# Changes to a minibinder against an HPt domain-containing protein

The target was an HPt domain-containing protein from Flavobacteriia.

Target sequence: MEQPNLSLIKEIAGNDEDFQNSIFSILKKEFPIERDLYMENFGAQDLEKAADDVHKLKHKISLLGLPKGFEIATKYEKELRASNTELHDNFVEILNKIHVYLNN

Starting binder sequence: MTFKERMTEAFLDFLKSQGEKYFGSLGIDVDKMTDKELFNAVTAADPSVYRIYKRLKKFLDQIKASQ

In silico complex, binder last:
Amino acid sequence: MEQPNLSLIKEIAGNDEDFQNSIFSILKKEFPIERDLYMENFGAQDLEKAADDVHKLKHKISLLGLPKGFEIATKYEKELRASNTELHDNFVEILNKIHVYLNN
Amino acid sequence: MTFKERMTEAFLDFLKSQGEKYFGSLGIDVDKMTDKELFNAVTAADPSVYRIYKRLKKFLDQIKASQ
Repeated sequence: MEQPNLSLIKEIAGNDEDFQNSIFSILKKEFPIERDLYMENFGAQDLEKAADDVHKLKHKISLLGLPKGFEIATKYEKELRASNTELHDNFVEILNKIHVYLNN
Repeated sequence: MTFKERMTEAFLDFLKSQGEKYFGSLGIDVDKMTDKELFNAVTAADPSVYRIYKRLKKFLDQIKASQ
């Protein structure tokens, strides 16, 4: 079972802790905004906009070291554009793991 | 501003910081350098910065417009 981690951020940034922290700060600021927008668009049954939100969020899921989460998000984005919401709960579970991780 | 653009800005700020680190004591004013000049100078002085750029670029190139 994978958990959020800094492996890819550290691979990109090398040993530069300031650059690592700059990347992490961007995630910490943007992720909650995009999560809230996804929940709003999904709740309003605007599935095309929800898919656009998933598309944006999946890049952050990948950057936080969740390759299986990225695969789920990629499949879910495609399903949402075909009006299939089957993976919603699985996707929210991924978002909750990230939320906990970014807030300790 | 998009996530890709924000990550690019973070890298450019990092380049400026590295330029000050490597060239500030030599009396070189990095603020007078273009981004291209700074990139070339910093990556020549520190190949690890070039490797950071390549990995960041590879990751960011995976970001696509919605279908």

All structures and binding outcomes described here were predicted by computation, not measured.

## 1. Serine 66 to aspartate

The first candidate changed serine 66, in the binder's third helix, to aspartate. The serine only grazed target His55.

Computed binding went up, and this candidate became the current lead. Asp66 also only grazed His55, so direct contacts did not explain the gain. Its negative charge may have suited the nearby target Lys58.

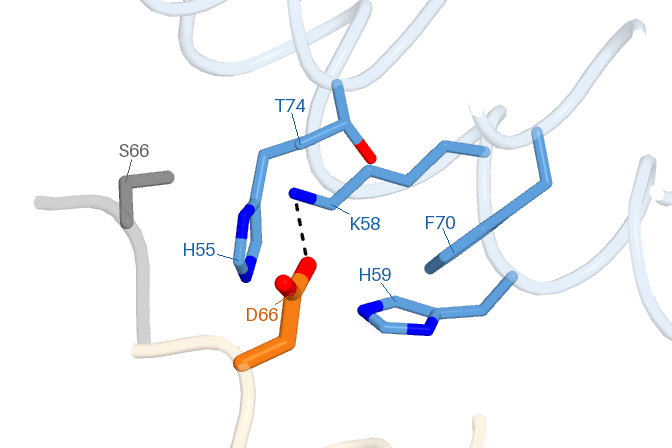
Serine 66 (gray) to aspartate (orange), with the old binder overlaid on the new pose and target residues including His55, Lys58 and His59 in blue. Each close-up shows one of several predicted models, with close polar atoms joined by dashes; the text follows the consensus of the predictions, so the two can differ.

## 2. Isoleucine 52 to leucine and phenylalanine 59 to isoleucine

Two residues of binder helix 3 changed together. Ile52, which lay against target Ala13 and Phe19, became leucine, and Phe59, which covered target Leu8, Ile12 and Leu63, became isoleucine.

The candidate ranked far lower than the current lead, and no reliable bound arrangement emerged. Both replacements were hydrophobic, suggesting that shape and size mattered, but their effects could not be separated.

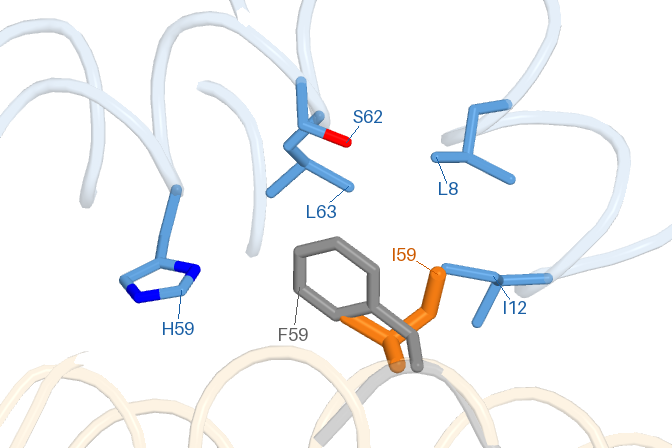
Phenylalanine 59 to isoleucine, overlaid on the earlier pose, with target Leu8, Ile12 and Leu63.

## 3. Alanine 10 to leucine

Alanine 10 of binder helix 1, in light contact with target Phe19, Ser22 and Ile26, became leucine.

The predicted effect was negative. Leu10 pressed against those residues and target Ile23, while binder Phe3 lost contact with target Ile26. The larger side chain probably crowded a snug site at a neighbor's expense.

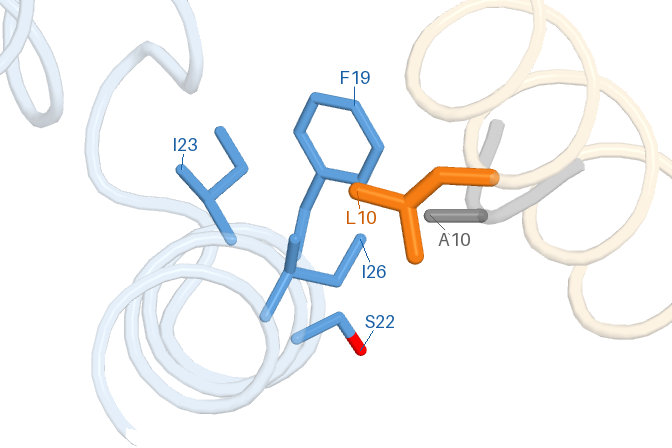
Alanine 10 to leucine, with target Phe19, Ser22, Ile23 and Ile26.

## 4. Phenylalanine 59 to tyrosine

Changing binder phenylalanine 59 to tyrosine added a hydroxyl to the ring that rested on target Leu8, Ile12 and Leu63.

The candidate scored about level with the current lead and was not adopted. Tyr59 kept the same partners, which probably explained the tolerance. Elsewhere, binder Ile52 reached target Asp16, binder Phe3 left target Ile26 and Leu27, and binder Arg55 no longer lay against target Glu11.

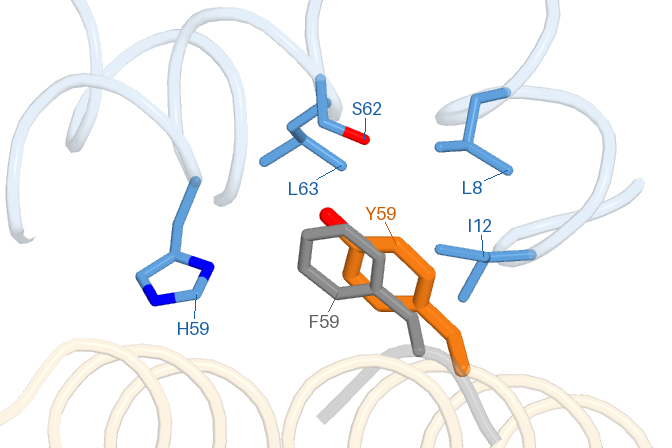
Phenylalanine 59 to tyrosine, with target Leu8, Ile12 and Leu63.

## 5. Phenylalanine 59 to tyrosine and lysine 64 to glutamate

The same tyrosine change, facing target Leu8, Ile12 and Leu63, was paired with binder lysine 64 to glutamate. The lysine had no lasting contact with the target.

This candidate was a poorer predicted binder than the current lead. Its contacts resembled those with tyrosine alone, and Glu64 found no steady partner. The comparison implicated the charge reversal, perhaps through longer-range electrostatics or helix stability.

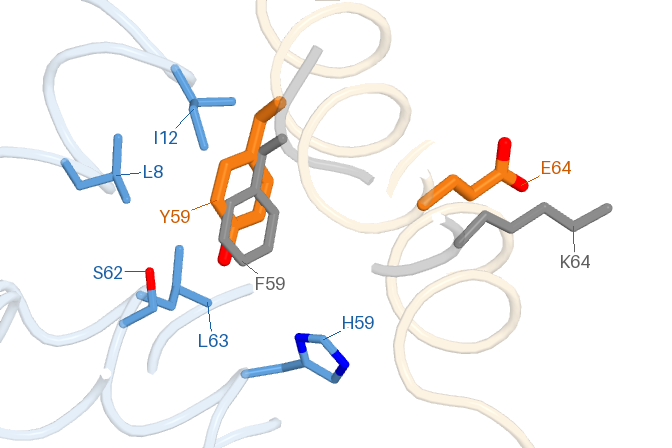
Phenylalanine 59 to tyrosine and lysine 64 to glutamate, with target Leu8, Ile12 and Leu63.

## 6. Glutamine 62 to aspartate and isoleucine 63 to leucine

Binder Gln62, which brushed target His59, became aspartate, and binder Ile63, which sat against that histidine, became leucine.

Computed binding went down. Leu63 still met the histidine, but Asp62 made no stable target contact. Aspartate's short reach and low helix propensity may have been responsible, as may leucine's different branching.

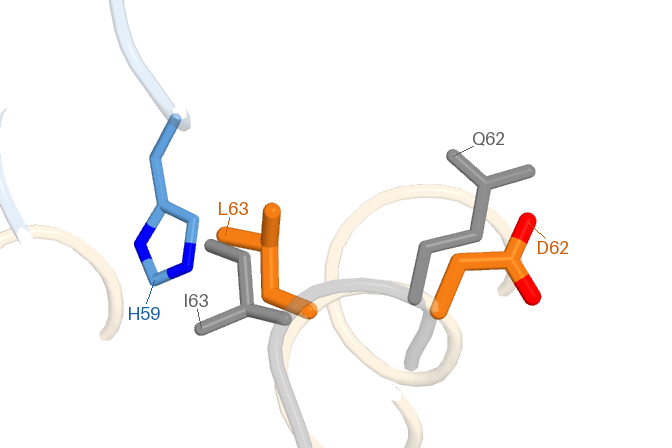
Glutamine 62 to aspartate and isoleucine 63 to leucine, with target His59.

## 7. Leucine 56 to lysine

Leucine 56 of binder helix 3, a hydrophobic partner of target Ile12, became lysine.

The candidate scored below the current lead. Lys56 only skimmed Ile12, and binder Arg55 lost its hydrogen bond to that residue's backbone, although binder Ala10 settled against target Phe19. A charged side chain was probably a poor match for this nonpolar surface.

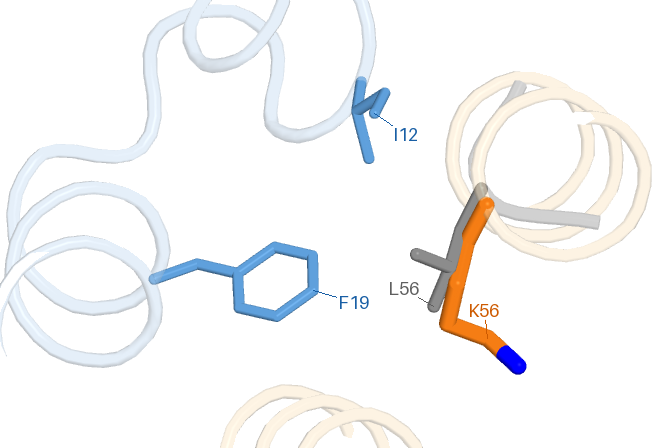
Leucine 56 to lysine, with target Ile12 and Phe19.

## 8. Methionine 7 to leucine and phenylalanine 11 to tryptophan

In binder helix 1, methionine 7 became leucine and phenylalanine 11 became tryptophan. The old residues touched target Ile23 and Phe19, respectively.

The predicted effect was positive, and both changes joined Asp66 in the current lead. Each new residue kept its predecessor's partner, and binder Asp66 gained a hydrogen bond to target His59. The less flexible leucine or the broader tryptophan ring could have improved the fit; this candidate alone could not distinguish them.

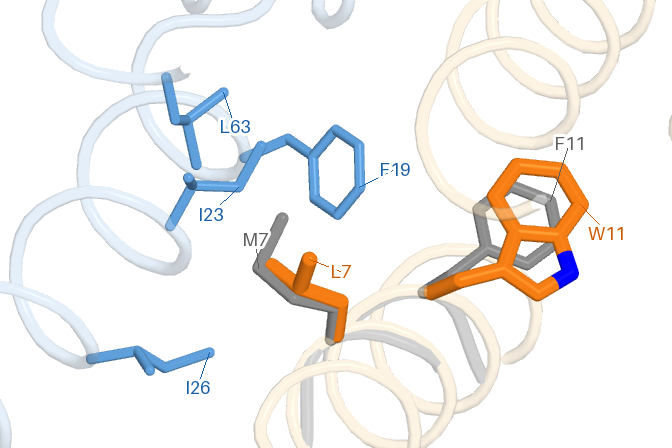
Methionine 7 to leucine and phenylalanine 11 to tryptophan, with target Phe19 and Ile23.

## 9. Alanine 10 to methionine and isoleucine 63 to lysine

Binder Ala10, just within reach of target Phe19, Ser22 and Ile26, became methionine. Binder Ile63, against target His59, became lysine.

Computed binding went down sharply. The binder took up a different pose, with Met10 against target Ile26 and Leu27 and Lys63 lacking a steady partner. Extra bulk in helix 1, lost packing in helix 3, or both may have displaced it.

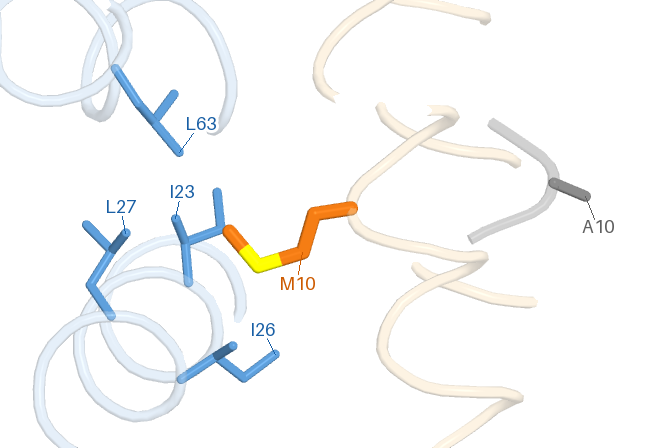
Alanine 10 to methionine, with the old binder overlaid on the new pose beside target Ile26 and Leu27.

## 10. Phenylalanine 14 to tyrosine and arginine 55 to isoleucine

Binder Phe14, which touched target Asp16 and Phe19, became tyrosine. Binder Arg55, which lay along target Glu11 and Ile12 and hydrogen-bonded to their backbone, became isoleucine.

The ranking was essentially unchanged, and the current lead stayed. Both new residues kept the same neighbors, though the hydrogen bonds disappeared. Binder Ile52 traded target Ala13 and Phe19 for Gly14, binder Ala10 closed on target Phe19, and binder Arg6 lost packing with target Glu30. The hydrogen bonds were apparently dispensable, or their loss was offset.

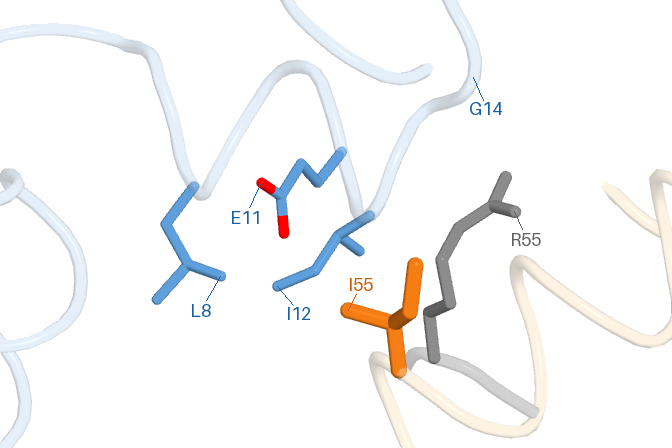
Arginine 55 to isoleucine, with target Leu8, Glu11, Ile12 and Gly14.

## 11. Tryptophan 11 to phenylalanine

Binder tryptophan 11, against target Phe19, was returned to phenylalanine.

Computed binding stayed about the same, and the current lead retained tryptophan. Phe11 met the same target ring, so either aromatic residue seemed adequate. By inference, binder Leu7 was the likelier source of the gain in candidate 8.

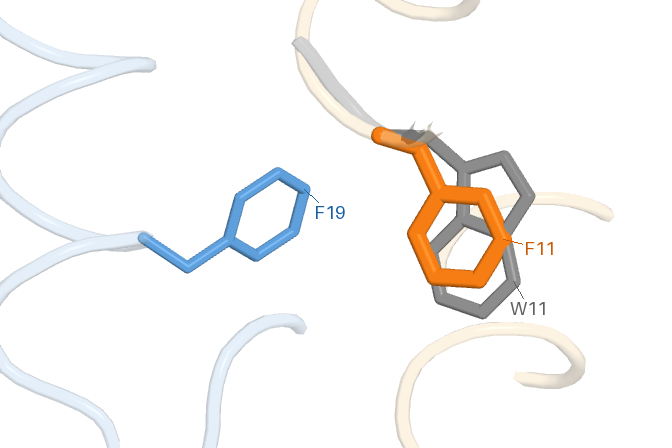
Tryptophan 11 to phenylalanine, with target Phe19.

## 12. Phenylalanine 59 to valine

Binder phenylalanine 59, spanning target Leu8, Ile12 and Leu63, became valine.

The candidate ranked lower than the current lead. Val59 reached only Ile12 and was probably too short to cover the hydrophobic patch.

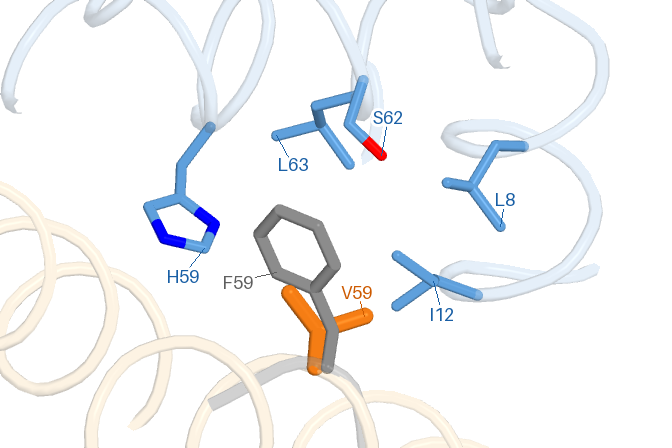
Phenylalanine 59 to valine, with target Leu8, Ile12 and Leu63.

## 13. Arginine 6 to phenylalanine and aspartate 66 to glutamate

Binder Arg6 became phenylalanine and binder Asp66 became glutamate. The arginine lay against target Ile26 and formed a salt bridge with Glu30. In the current lead, the aspartate touched target His55, formed a salt bridge with Lys58 and hydrogen-bonded to His59, despite the like charge of target Glu77 nearby.

The candidate scored far below the current lead. The pose shifted: Phe6 met target Ile26, Leu27, Lys60 and Leu63, while Glu66 merely brushed target His59. Binder Glu9 and Ala10 gained contacts, but binder Phe3 lost target Ile26 and Leu27, and binder Leu7 lost target Ile23. The new ring may have competed with Phe3, and the lost salt bridges probably added to the cost.

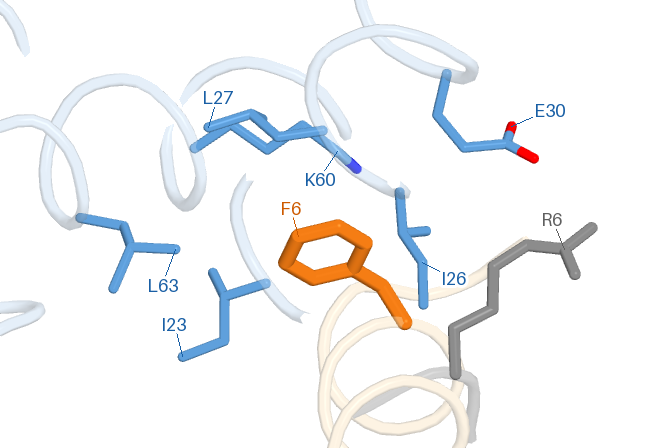
Arginine 6 to phenylalanine, with target Ile26, Leu27, Glu30, Lys60 and Leu63.

## 14. Phenylalanine 3 to isoleucine

Phenylalanine 3, near the start of binder helix 1, became isoleucine. Its ring had nestled among target Ile26, Leu27, His59, Lys60 and Leu63.

This single change gave a far poorer predicted binder. Ile3 retained only His59 and Lys60, and binder Trp11 lost contact with target Phe19. The ring appeared to anchor the helix by filling a pocket that isoleucine could not span.

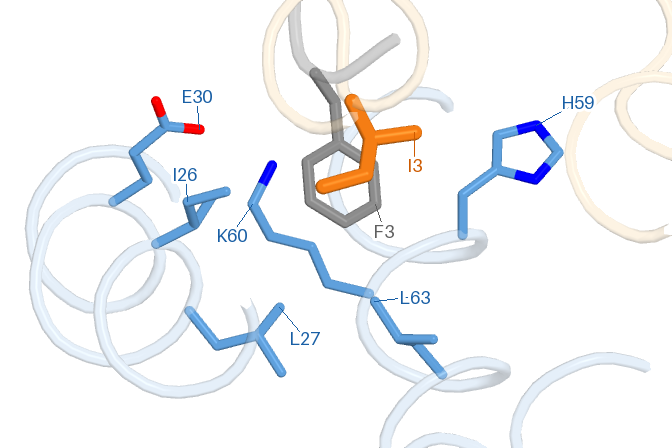
Phenylalanine 3 to isoleucine, with target Ile26, Leu27, His59, Lys60 and Leu63.

## 15. Phenylalanine 3 to alanine and phenylalanine 59 to tyrosine

Binder Phe3, in that same pocket, became alanine, while binder Phe59, over target Leu8, Ile12 and Leu63, became tyrosine.

The predicted effect was strongly negative, and the binder could not be placed with confidence. Since tyrosine alone had been tolerated in an earlier lead, removing the ring at position 3 was the likelier cause.

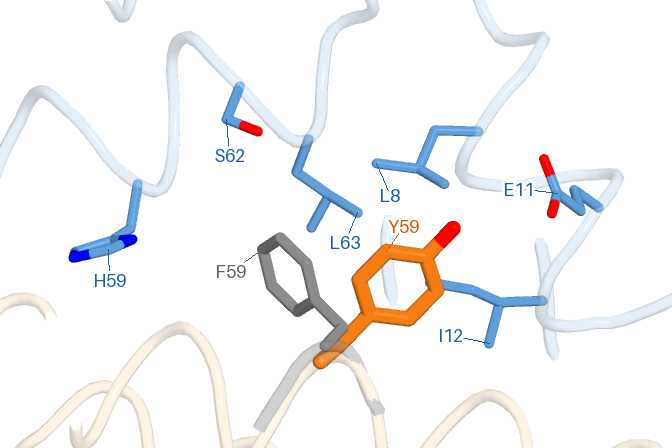
Phenylalanine 59 to tyrosine, overlaid on the earlier pose, with target Leu8, Ile12 and Leu63.

## 16. Phenylalanine 3 to aspartate and alanine 10 to isoleucine

Binder Phe3, whose partners included target Ile26, Leu27 and Leu63, became aspartate. Binder Ala10, lightly touching target Phe19, Ser22 and Ile26, became isoleucine.

The candidate ranked far lower than the current lead and gave no dependable pose. A charge in a largely nonpolar pocket and crowding at position 10 were both plausible causes, but neither was isolated.

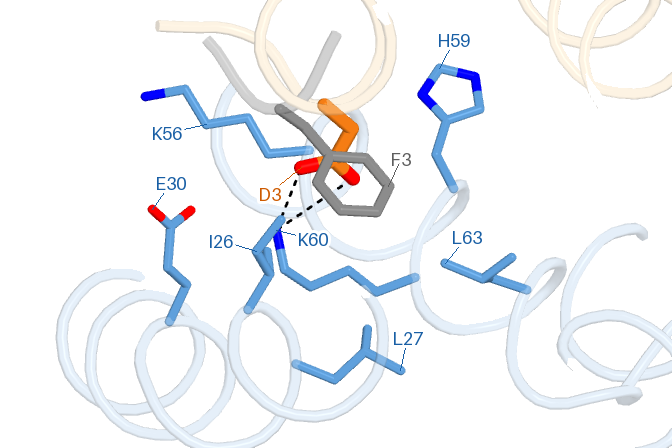
Phenylalanine 3 to aspartate, with target Ile26, Leu27, His59, Lys60 and Leu63.

## 17. Phenylalanine 59 to methionine

Methionine replaced binder phenylalanine 59, the partner of target Leu8, Ile12 and Leu63.

Computed binding went down. Met59 reached Ile12 and Leu63 but missed Leu8. Together with the valine and tyrosine results, this suggested that the patch favored a broad aromatic ring.

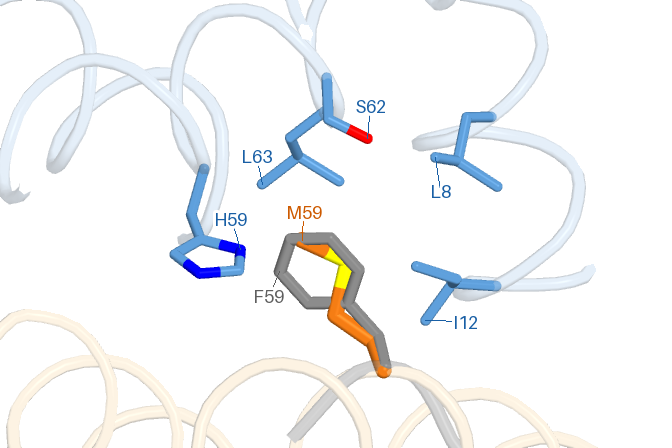
Phenylalanine 59 to methionine, with target Leu8, Ile12 and Leu63.

## 18. Tryptophan 11 to valine and phenylalanine 14 to serine

Binder tryptophan 11 became valine and phenylalanine 14 became serine. Both rings had touched target Phe19, and Phe14 also met target Asp16.

The candidate scored far below the current lead, with its placement left uncertain. The smaller side chains probably left Phe19 uncovered, although each change's share was unknown.

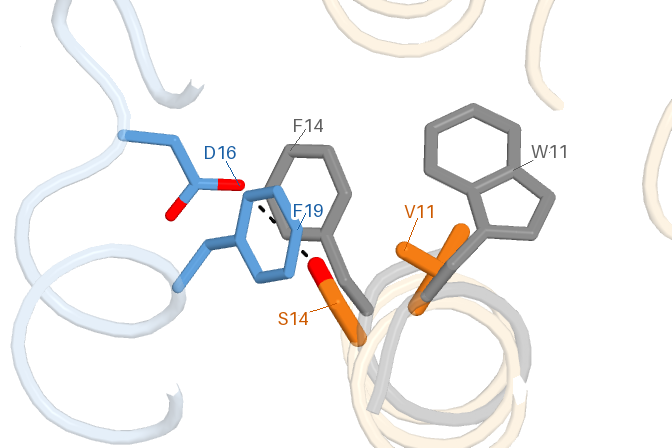
Tryptophan 11 to valine and phenylalanine 14 to serine, with target Asp16 and Phe19.

## The final design and what the predictions favored

Candidate 8 was the best overall and ranked far higher than the starting design, with a confidently predicted interface. It carried methionine 7 to leucine, phenylalanine 11 to tryptophan and serine 66 to aspartate.

Final binder sequence: MTFKERLTEAWLDFLKSQGEKYFGSLGIDVDKMTDKELFNAVTAADPSVYRIYKRLKKFLDQIKADQ

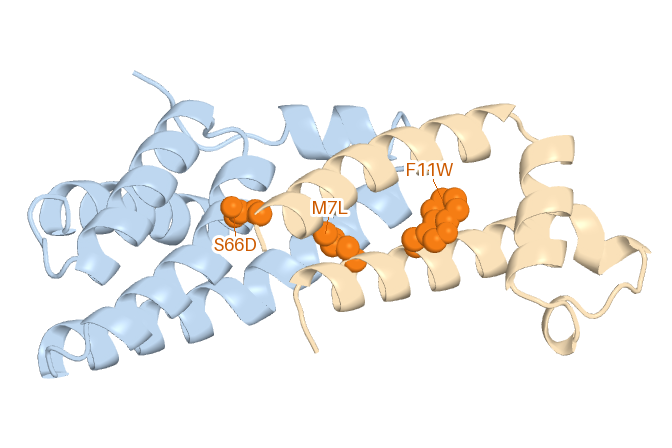
The final complex, with the target pale blue, the binder pale orange and side chains that differ from the start as orange spheres.

The predictions favored a largely hydrophobic face formed by binder helices 1 and 3. On helix 1, Phe3 filled the pocket around target Ile26, Leu27 and Leu63, Leu7 met target Ile23, and position 10 was best left small. Aromatic rings at binder positions 11 and 14 covered target Phe19. On helix 3, phenylalanine or tyrosine at position 59 spanned target Leu8, Ile12 and Leu63, supported by the binder's nonpolar Ile52, Leu56 and Ile63.

Complementary charges bordered this face, with binder Arg6 paired to target Glu30 and binder Asp66 to target Lys58, whereas binder Arg55 appeared more replaceable. The predictions disfavored losing the ring at binder position 3 or 59, shrinking positions 11 and 14 together, enlarging position 10, placing lysine at 56 and, probably, reversing the charge at 64.